Nanobody mutations against a Rhizobium DUF86 protein

Target, a DUF86 domain-containing protein from an unclassified Rhizobium: MSEIDRLLDYLHRMQSAATQAIDFTRDLQPDAFERDTKTQMAVAMAFVLIGEAATRLSSRFPDFVADHPEIAWAKIRGMRDLIAHDYGELDMPVVWRTLKNELPVLIDLISQLHSRRMQGE

Starting nanobody, numbered sequentially along its chain: QVQLAESGGGLVQPGGSLRLSCSASGGIDSFITMGWYRQAPGKQRELVASIIILSSGKTNYADSVKGRFTISRDNVEKRVYLEMNNLKPEDTAVYYCNAELLLNDYWGQGTQVTVSS

Here is the predicted structure of the unmutated complex.
């Protein structure tokens, strides 16, 4: 009973944080983002939250992770580690391009997985 | 569409040196990590060296190449290099450039390095 609810909660956390990062930057241009330290910190925290949920999901549901290689679980966890340990030296153009080009894809992948579980698998 | 191009491979005697170069069609600033992998006949592809583009350029090396190989990036030329010194027959392989995004990887076509006595 609570196992499937916990899985869906981790997926929702990942999707929610990715959506927030996009929302925070919706009206920004890249050069404005590079000057906006508050928004940079908010986006960085969104990536940390995505990676933390991915870490918990990978620890709790290793068979699910193995069955869904379309999500790059290890890379998502790795990016969280880089941001958490090297924040002061991050290349913000790379952060910007990752959030704009890849987070929408991640959101869509998670939506597909969540839809299948809501339909009874 | 990103394409990676390697150059600098060839035939060299043991103890010799080569410099591999990798460029990306849109520049390297879009990637989180870049690196070099190698594959000898009948063996699995293995990491040789990597450099983090997202941050200050922290590097990582396979134990077998530490002290002999150096990975570096050139932000002006938009390239990643692998300096290979004191080459050994065991270094003979096809060397592949790799570029990592969050969700995907890109791979070059590979360049042959042959170290023969």
């Amino acid at each position: 009973m609570s196992e499937i609810d916990r899985l869906l909660d981790y997926l929702h956390r990942m999707q929610s944080a990715a959506t927030q990062a996009i929302d925070f930057t919706r009206d920004l241009q890249p050069d404005a983002f590079e000057r906006d330290t508050k928004t940079q910190m908010a986006v960085a925290m969104a990536f940390v939250l995505i990676g933390e949920a991915a870490t918990r999901l990978s620890s709790r549901f290793p068979d699910f992770v193995a069955d869904h290689p379309e999500i790059a679980w290890a890379k998502i966890r790795g990016m969280r580690d880089l941001i958490a340990h090297d924040y002061g030296e991050l290349d913000m153009p790379v952060v910007w391009r990752t959030l704009k080009n890849e987070l929408p894809v991640l959101i869509d992948l998670i939506s597909q997985l969540h839809s299948r579980r809501m339909q009874g698998e | 569409q990103v394409q990676l191009a390697e150059s600098g491979g060839g035939l060299v005697q043991p103890g010799g040196s080569l410099r591999l170069s990798c460029s990306a069609s849109g520049g390297i600033d879009s990637f989180i990590t870049m690196g070099w992998y190698r594959q000898a006949p009948g063996k699995q592809r293995e990491l040789v060296a990597s450099i983090i583009i997202l941050s200050s350029g922290k590097t990582n090396y396979a134990d077998s190449v530490k002290g002999r190989f150096t990975i570096s990036r050139d932000n002006v030329e938009k390239r990643v290099y692998l300096e290979m010194n004191n080459l050994k027959p065991e270094d003979t392989a096809v060397y592949y450039c790799n570029a990592e995004l969050l969700l995907n990887d890109y791979w070059g076509q590979g360049t042959q390095v042959t170290v023969s006595s």

All structures and binding outcomes here are computed predictions, not measurements.

1. Q: Would you expect L103V to loosen the binder's hold on the target? A: Yes, the predicted hold is far looser. The binder's L103, in CDR3, lies against target E102, V105 and L106, and its backbone hydrogen-bonds to E102. With valine, the binder has no reliable placement. A shorter side chain that branches near the backbone probably fits this helical surface poorly.

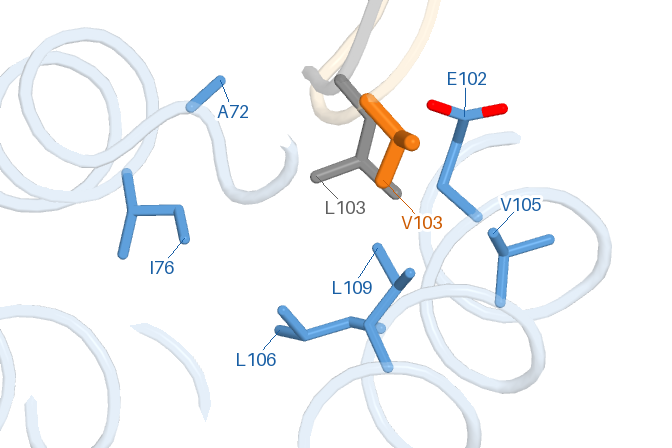
L103V near target E102, V105 and L106, with the old side chain gray, the new one orange and target residues blue. Throughout, dashed lines are the polar contacts of just the one model drawn; some don't hold up in repeat predictions, and the text doesn't count them.

2. Q: What does L103E mean for binding? A: Greatly reduced binding is predicted, and the model finds no convincing complex. Glutamate would replace the leucine's nonpolar contacts with a negative charge beside target E102, probably a poor exchange.

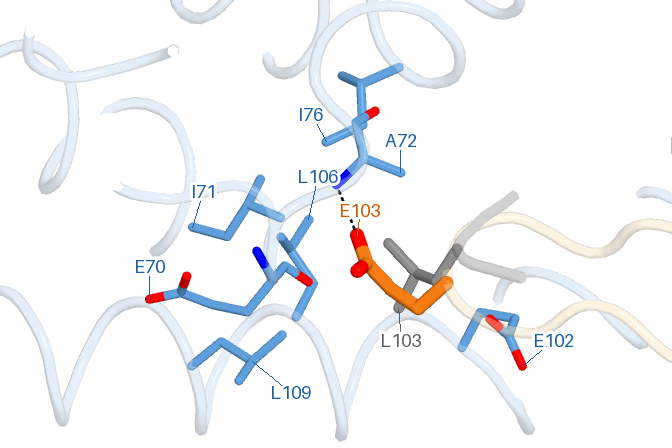
L103E with target I76, E102 and L106.

3. Q: Is S56L harmful or helpful to the complex? A: Harmful, by prediction. The binder's S56, in CDR2, touches target E89 and hydrogen-bonds to it. Leucine keeps the contact but cannot make the bond, which suggests that a hydroxyl suits this acidic neighbor better than a hydrocarbon.

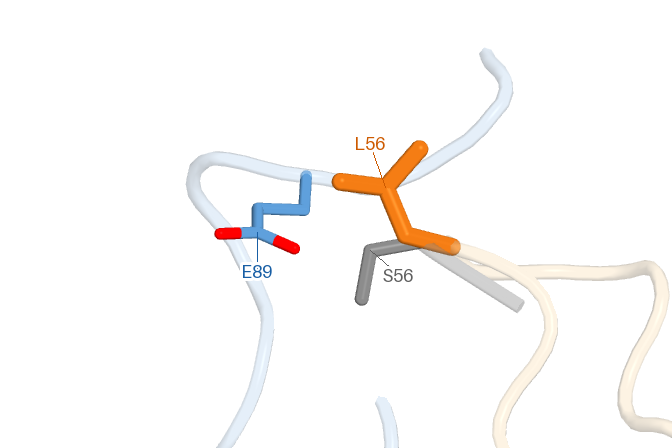
S56L beside target E89.

4. Q: Would the binder bind better or worse after D105N? A: Worse, the model suggests. The binder's D105, in CDR3, forms a salt bridge with target K75. Asparagine has a similar shape but no charge, and the binding position becomes uncertain, so the charge appears to matter.

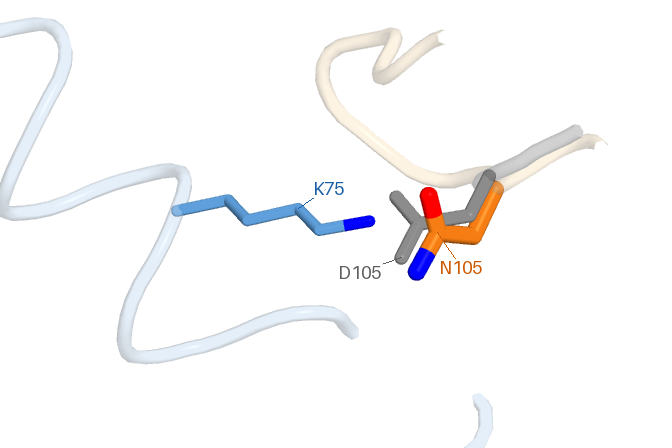
D105N beside target K75.

5. Q: How does L103K stack up against the running best? A: Far behind in predicted binding, with no dependable pose. Lysine could in principle pair with target E102, but that evidently does not replace the binder leucine's fit against target V105 and L106.

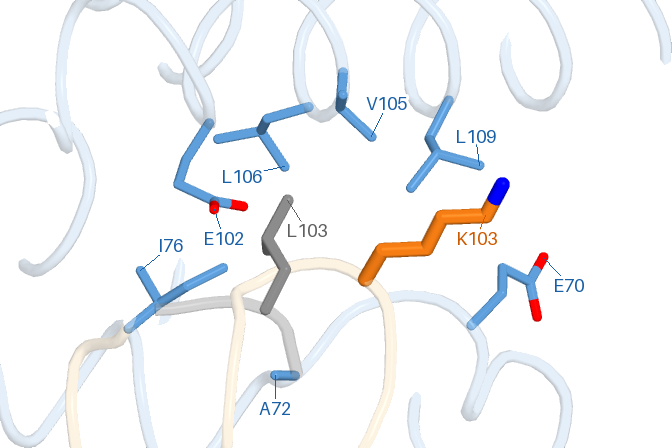
L103K with target E102, V105 and L106.

6. Q: Would you expect F31L to loosen the binder's hold? A: Yes, it loosens in the prediction. At this CDR1 position, phenylalanine and leucine both only graze target V94. Elsewhere, binder D29 gains contact with target R97, while binder L102 loses its backbone hydrogen bond to target E102. The cost may be indirect, as the mutated residue's own contacts do not explain it.

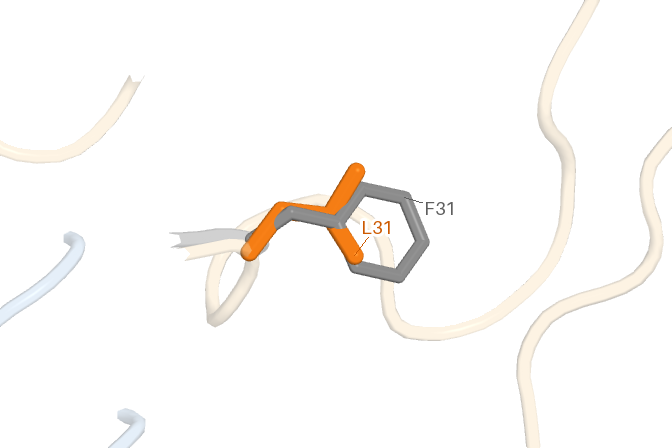
F31L, with no target residue near enough to draw.

7. Q: How would you summarize the effect of L54V? A: Reduced binding is predicted. The binder's L54, in CDR2, nestles among target M79, L82, L90 and V94 and makes a backbone-to-backbone hydrogen bond with D91. The valine design cannot be placed with confidence, perhaps because it is too short to fill this nonpolar patch.

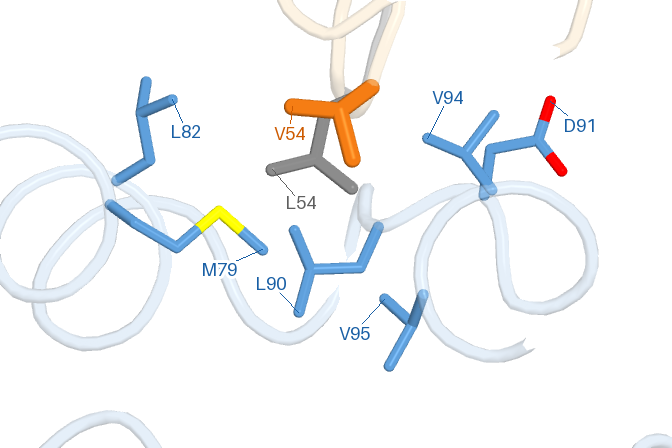
L54V among target M79, L82, L90, D91 and V94.

8. Q: Is L103R harmful or helpful to the complex? A: Very harmful in the model, which again settles on no trustworthy arrangement. Arginine joins valine, glutamate and lysine as a poor substitute, suggesting that the binder needs both leucine's shape and its nonpolar character beside target V105 and L106.

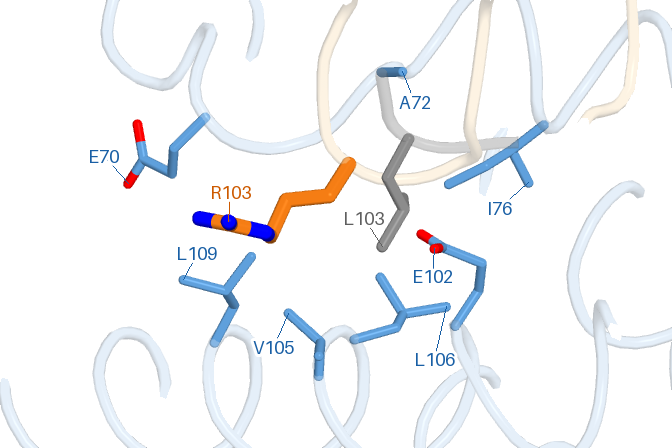
L103R with target E102, V105 and L106.

9. Q: Would the binder bind better or worse after L102F? A: Better, as predicted, and this design becomes the running best. The binder's L102, in CDR3, contacts target I76, M79, T98 and E102, with a backbone hydrogen bond to E102. Phenylalanine keeps all this and also reaches target F47 and L103, apparently filling a mostly nonpolar pocket more completely. Binder I32, L103 and D105 gain packing against target M79, I76 and K75, respectively.

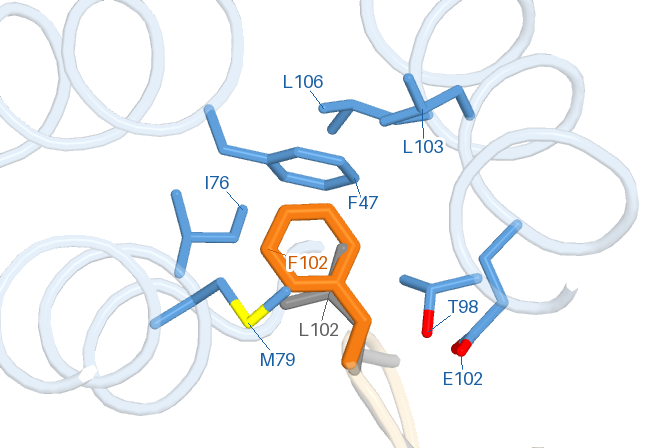
L102F among target F47, I76, M79, T98, E102 and L103.

10. Q: How does F102W stack up against the running best? A: Behind it in predicted binding, so phenylalanine stays. Tryptophan retains the old contacts, reaches target I50 and L106, and hydrogen-bonds to the backbone of target K75. Binder N104 also gains a backbone hydrogen bond to K75. These gains do not explain the setback, although the larger ring may strain the fit.

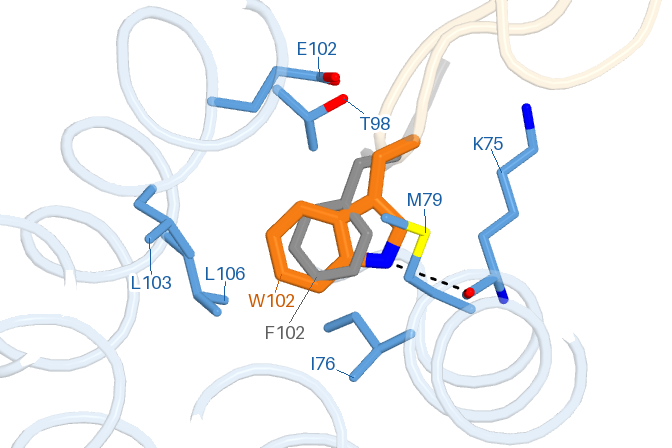
F102W among target K75, I76, M79, T98 and L106.

11. Q: Would you expect K58Y to loosen the binder's hold? A: Yes, a looser hold is predicted. The binder's K58, in CDR2, has no lasting contact with the target, and tyrosine only brushes target D86. Binder D105 also loses its packing against target K75. Removing a positive charge near the target's acidic D86 and E89 might contribute, but the contacts leave the cause unclear.

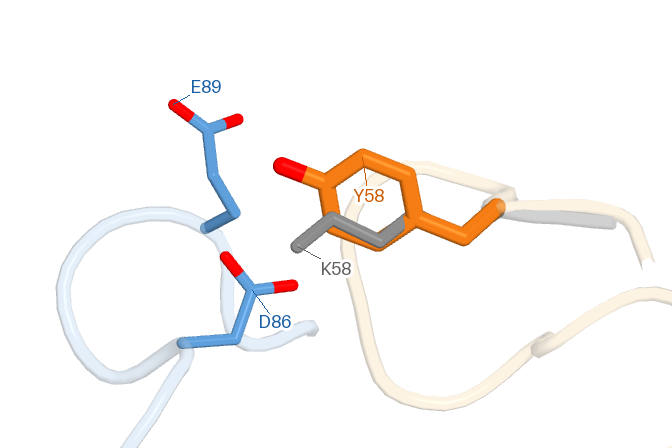
K58Y near target D86 and E89.

12. Q: What is the binding consequence of S55N? A: Reduced binding, according to the model. The binder's S55, in CDR2, hydrogen-bonds to target D86 and rests against D86, E89 and L90. Asparagine preserves the bond and the E89 contact but loses the close fit to D86 and L90. Serine's compact shape seems to count alongside its bonding.

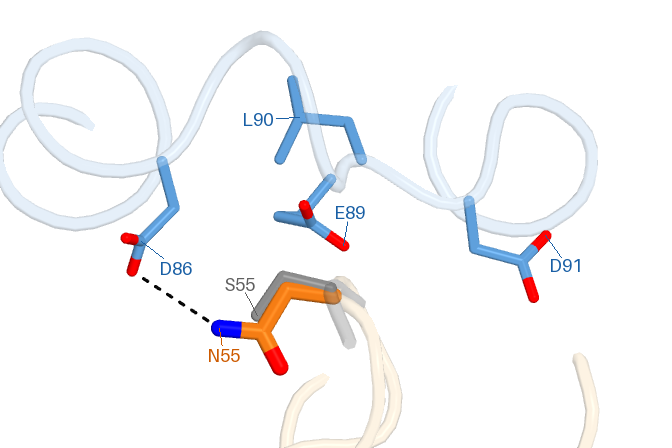
S55N with target D86, E89 and L90.

13. Q: Is L101T harmful or helpful to the complex? A: Helpful, the prediction says, and it joins L102F in the running best. The binder's L101, in CDR3, only skims target K75 and E102, whereas threonine hydrogen-bonds to E102, plausibly a better use of an acidic neighbor. Binder E100 takes up packing against target K75 as D105 gives it up, and binder F102 reaches target L106.

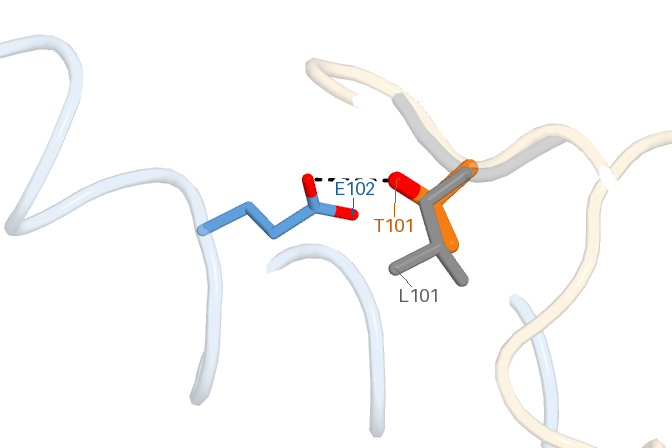
L101T beside target E102.

14. Q: Would the binder bind better or worse after T101V? A: Worse, in the model. Valine is shaped like threonine but has a methyl in place of the hydroxyl. It touches target E102 without hydrogen-bonding, and binder F102 loses contact with target L106. This supports the hydroxyl as the source of threonine's advantage.

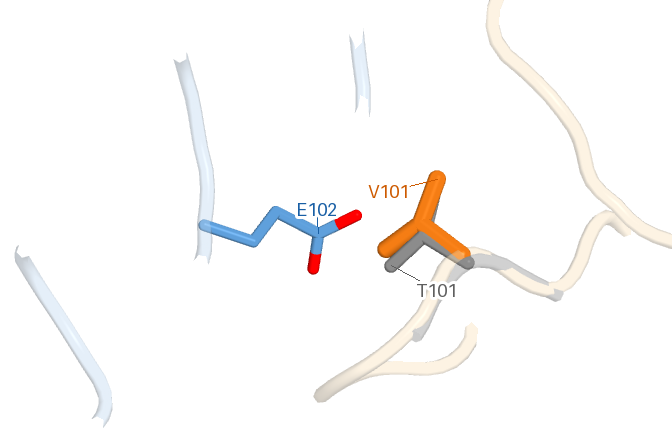
T101V beside target E102.

15. Q: How does S55G stack up against the running best? A: It trails in predicted binding. Without serine's side chain, the binder loses its hydrogen bond to target D86 and makes only glancing contact with D86 and E89. Taken with S55N, this suggests a need for a side chain that is both small and able to donate a hydrogen bond.

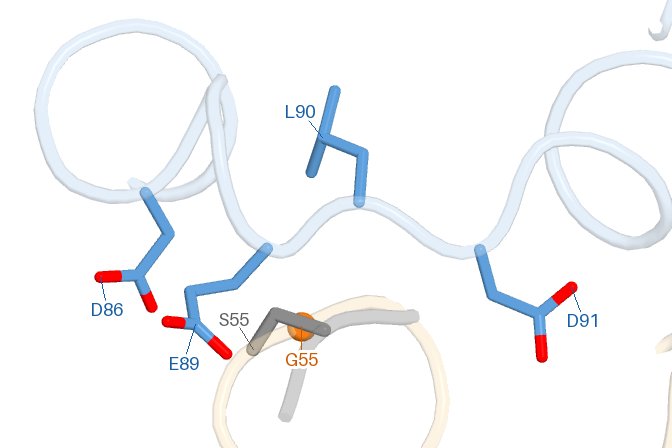
S55G with target D86 and E89.

16. Q: Would you expect S30Q to loosen the binder's hold? A: No, the predicted hold tightens, and the mutation is carried forward. In the running best, the binder's S30, in CDR1, makes only faint contact with target R97 and N101. The longer glutamine lies against R97, which also gains a backbone hydrogen bond with binder G26 and a salt bridge with binder D29. The benefit may come from the whole loop settling around this arginine.

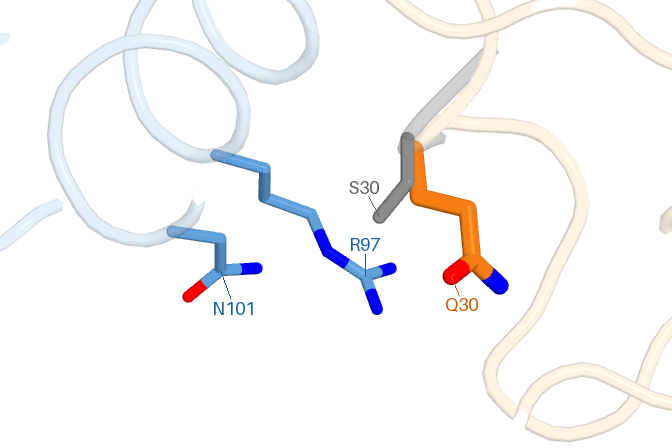
S30Q with target R97 and N101.

17. Q: How would you summarize the effect of L54E? A: Sharply reduced binding is predicted, with no credible docked structure. Glutamate would put a charge where the binder's leucine meets target M79, L82, L90 and V94. Along with L54V, this points to a site needing a nonpolar side chain with enough reach.

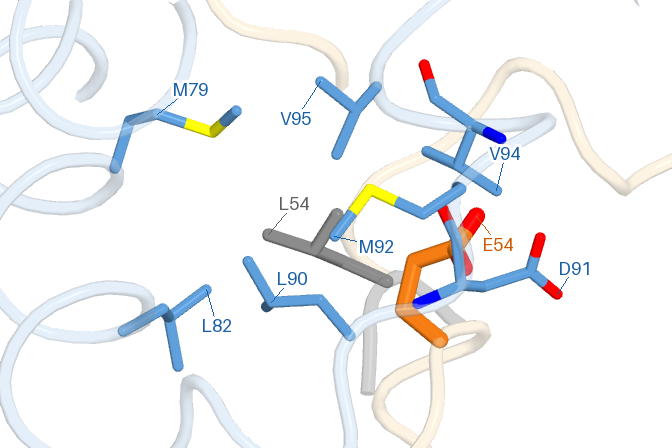
L54E laid onto the earlier design's pose, among target M79, L82, L90, D91 and V94.

The best design overall carries S30Q, L101T and L102F, and its confidently modelled complex is predicted to bind far better than the start.

Final sequence: QVQLAESGGGLVQPGGSLRLSCSASGGIDQFITMGWYRQAPGKQRELVASIIILSSGKTNYADSVKGRFTISRDNVEKRVYLEMNNLKPEDTAVYYCNAETFLNDYWGQGTQVTVSS

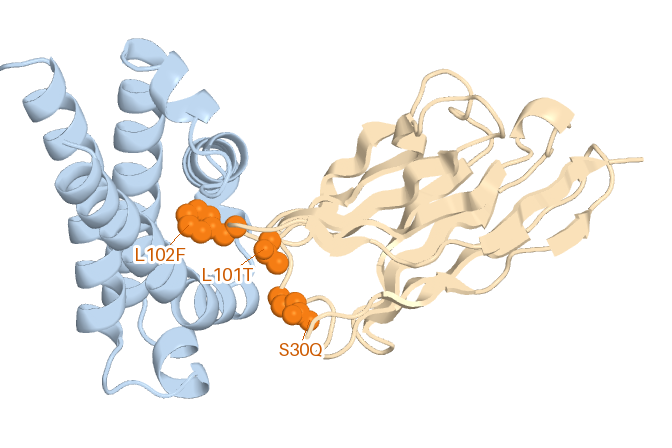
The whole final complex, with the target pale blue, the binder pale orange and the side chains that differ from the start as orange spheres.

The predictions favor a binder that fits nonpolar side chains closely to this target's largely helical face. Binder L54 covers target M79, L82, L90 and V94, with I32 and I52 alongside. Binder F102 fills the pocket around target F47, I76 and M79, while binder L103 lies against target I76, V105 and L106. Leucine is preferred to every replacement tried at 54 and 103, and phenylalanine to both leucine and tryptophan at 102.

Around that core, the predictions favor matched polar partners: binder T101 for target E102, small serines at binder 55 and 56 for target D86 and E89, and a negative charge at binder 105 for target K75. The final model shows S56 touching E89 without its earlier hydrogen bond, so that bond is less certain. Binder Q30, with G26 and D29, engages target R97.

The changes to avoid, on these predictions, are charge or a shorter side chain at binder 54 and 103, extra bulk beyond phenylalanine at 102, and loss of the hydroxyls at 55, 56 and 101 or the charge at 105. Binder F31 and K58 are also favored over the replacements tried, despite having little direct contact with the target.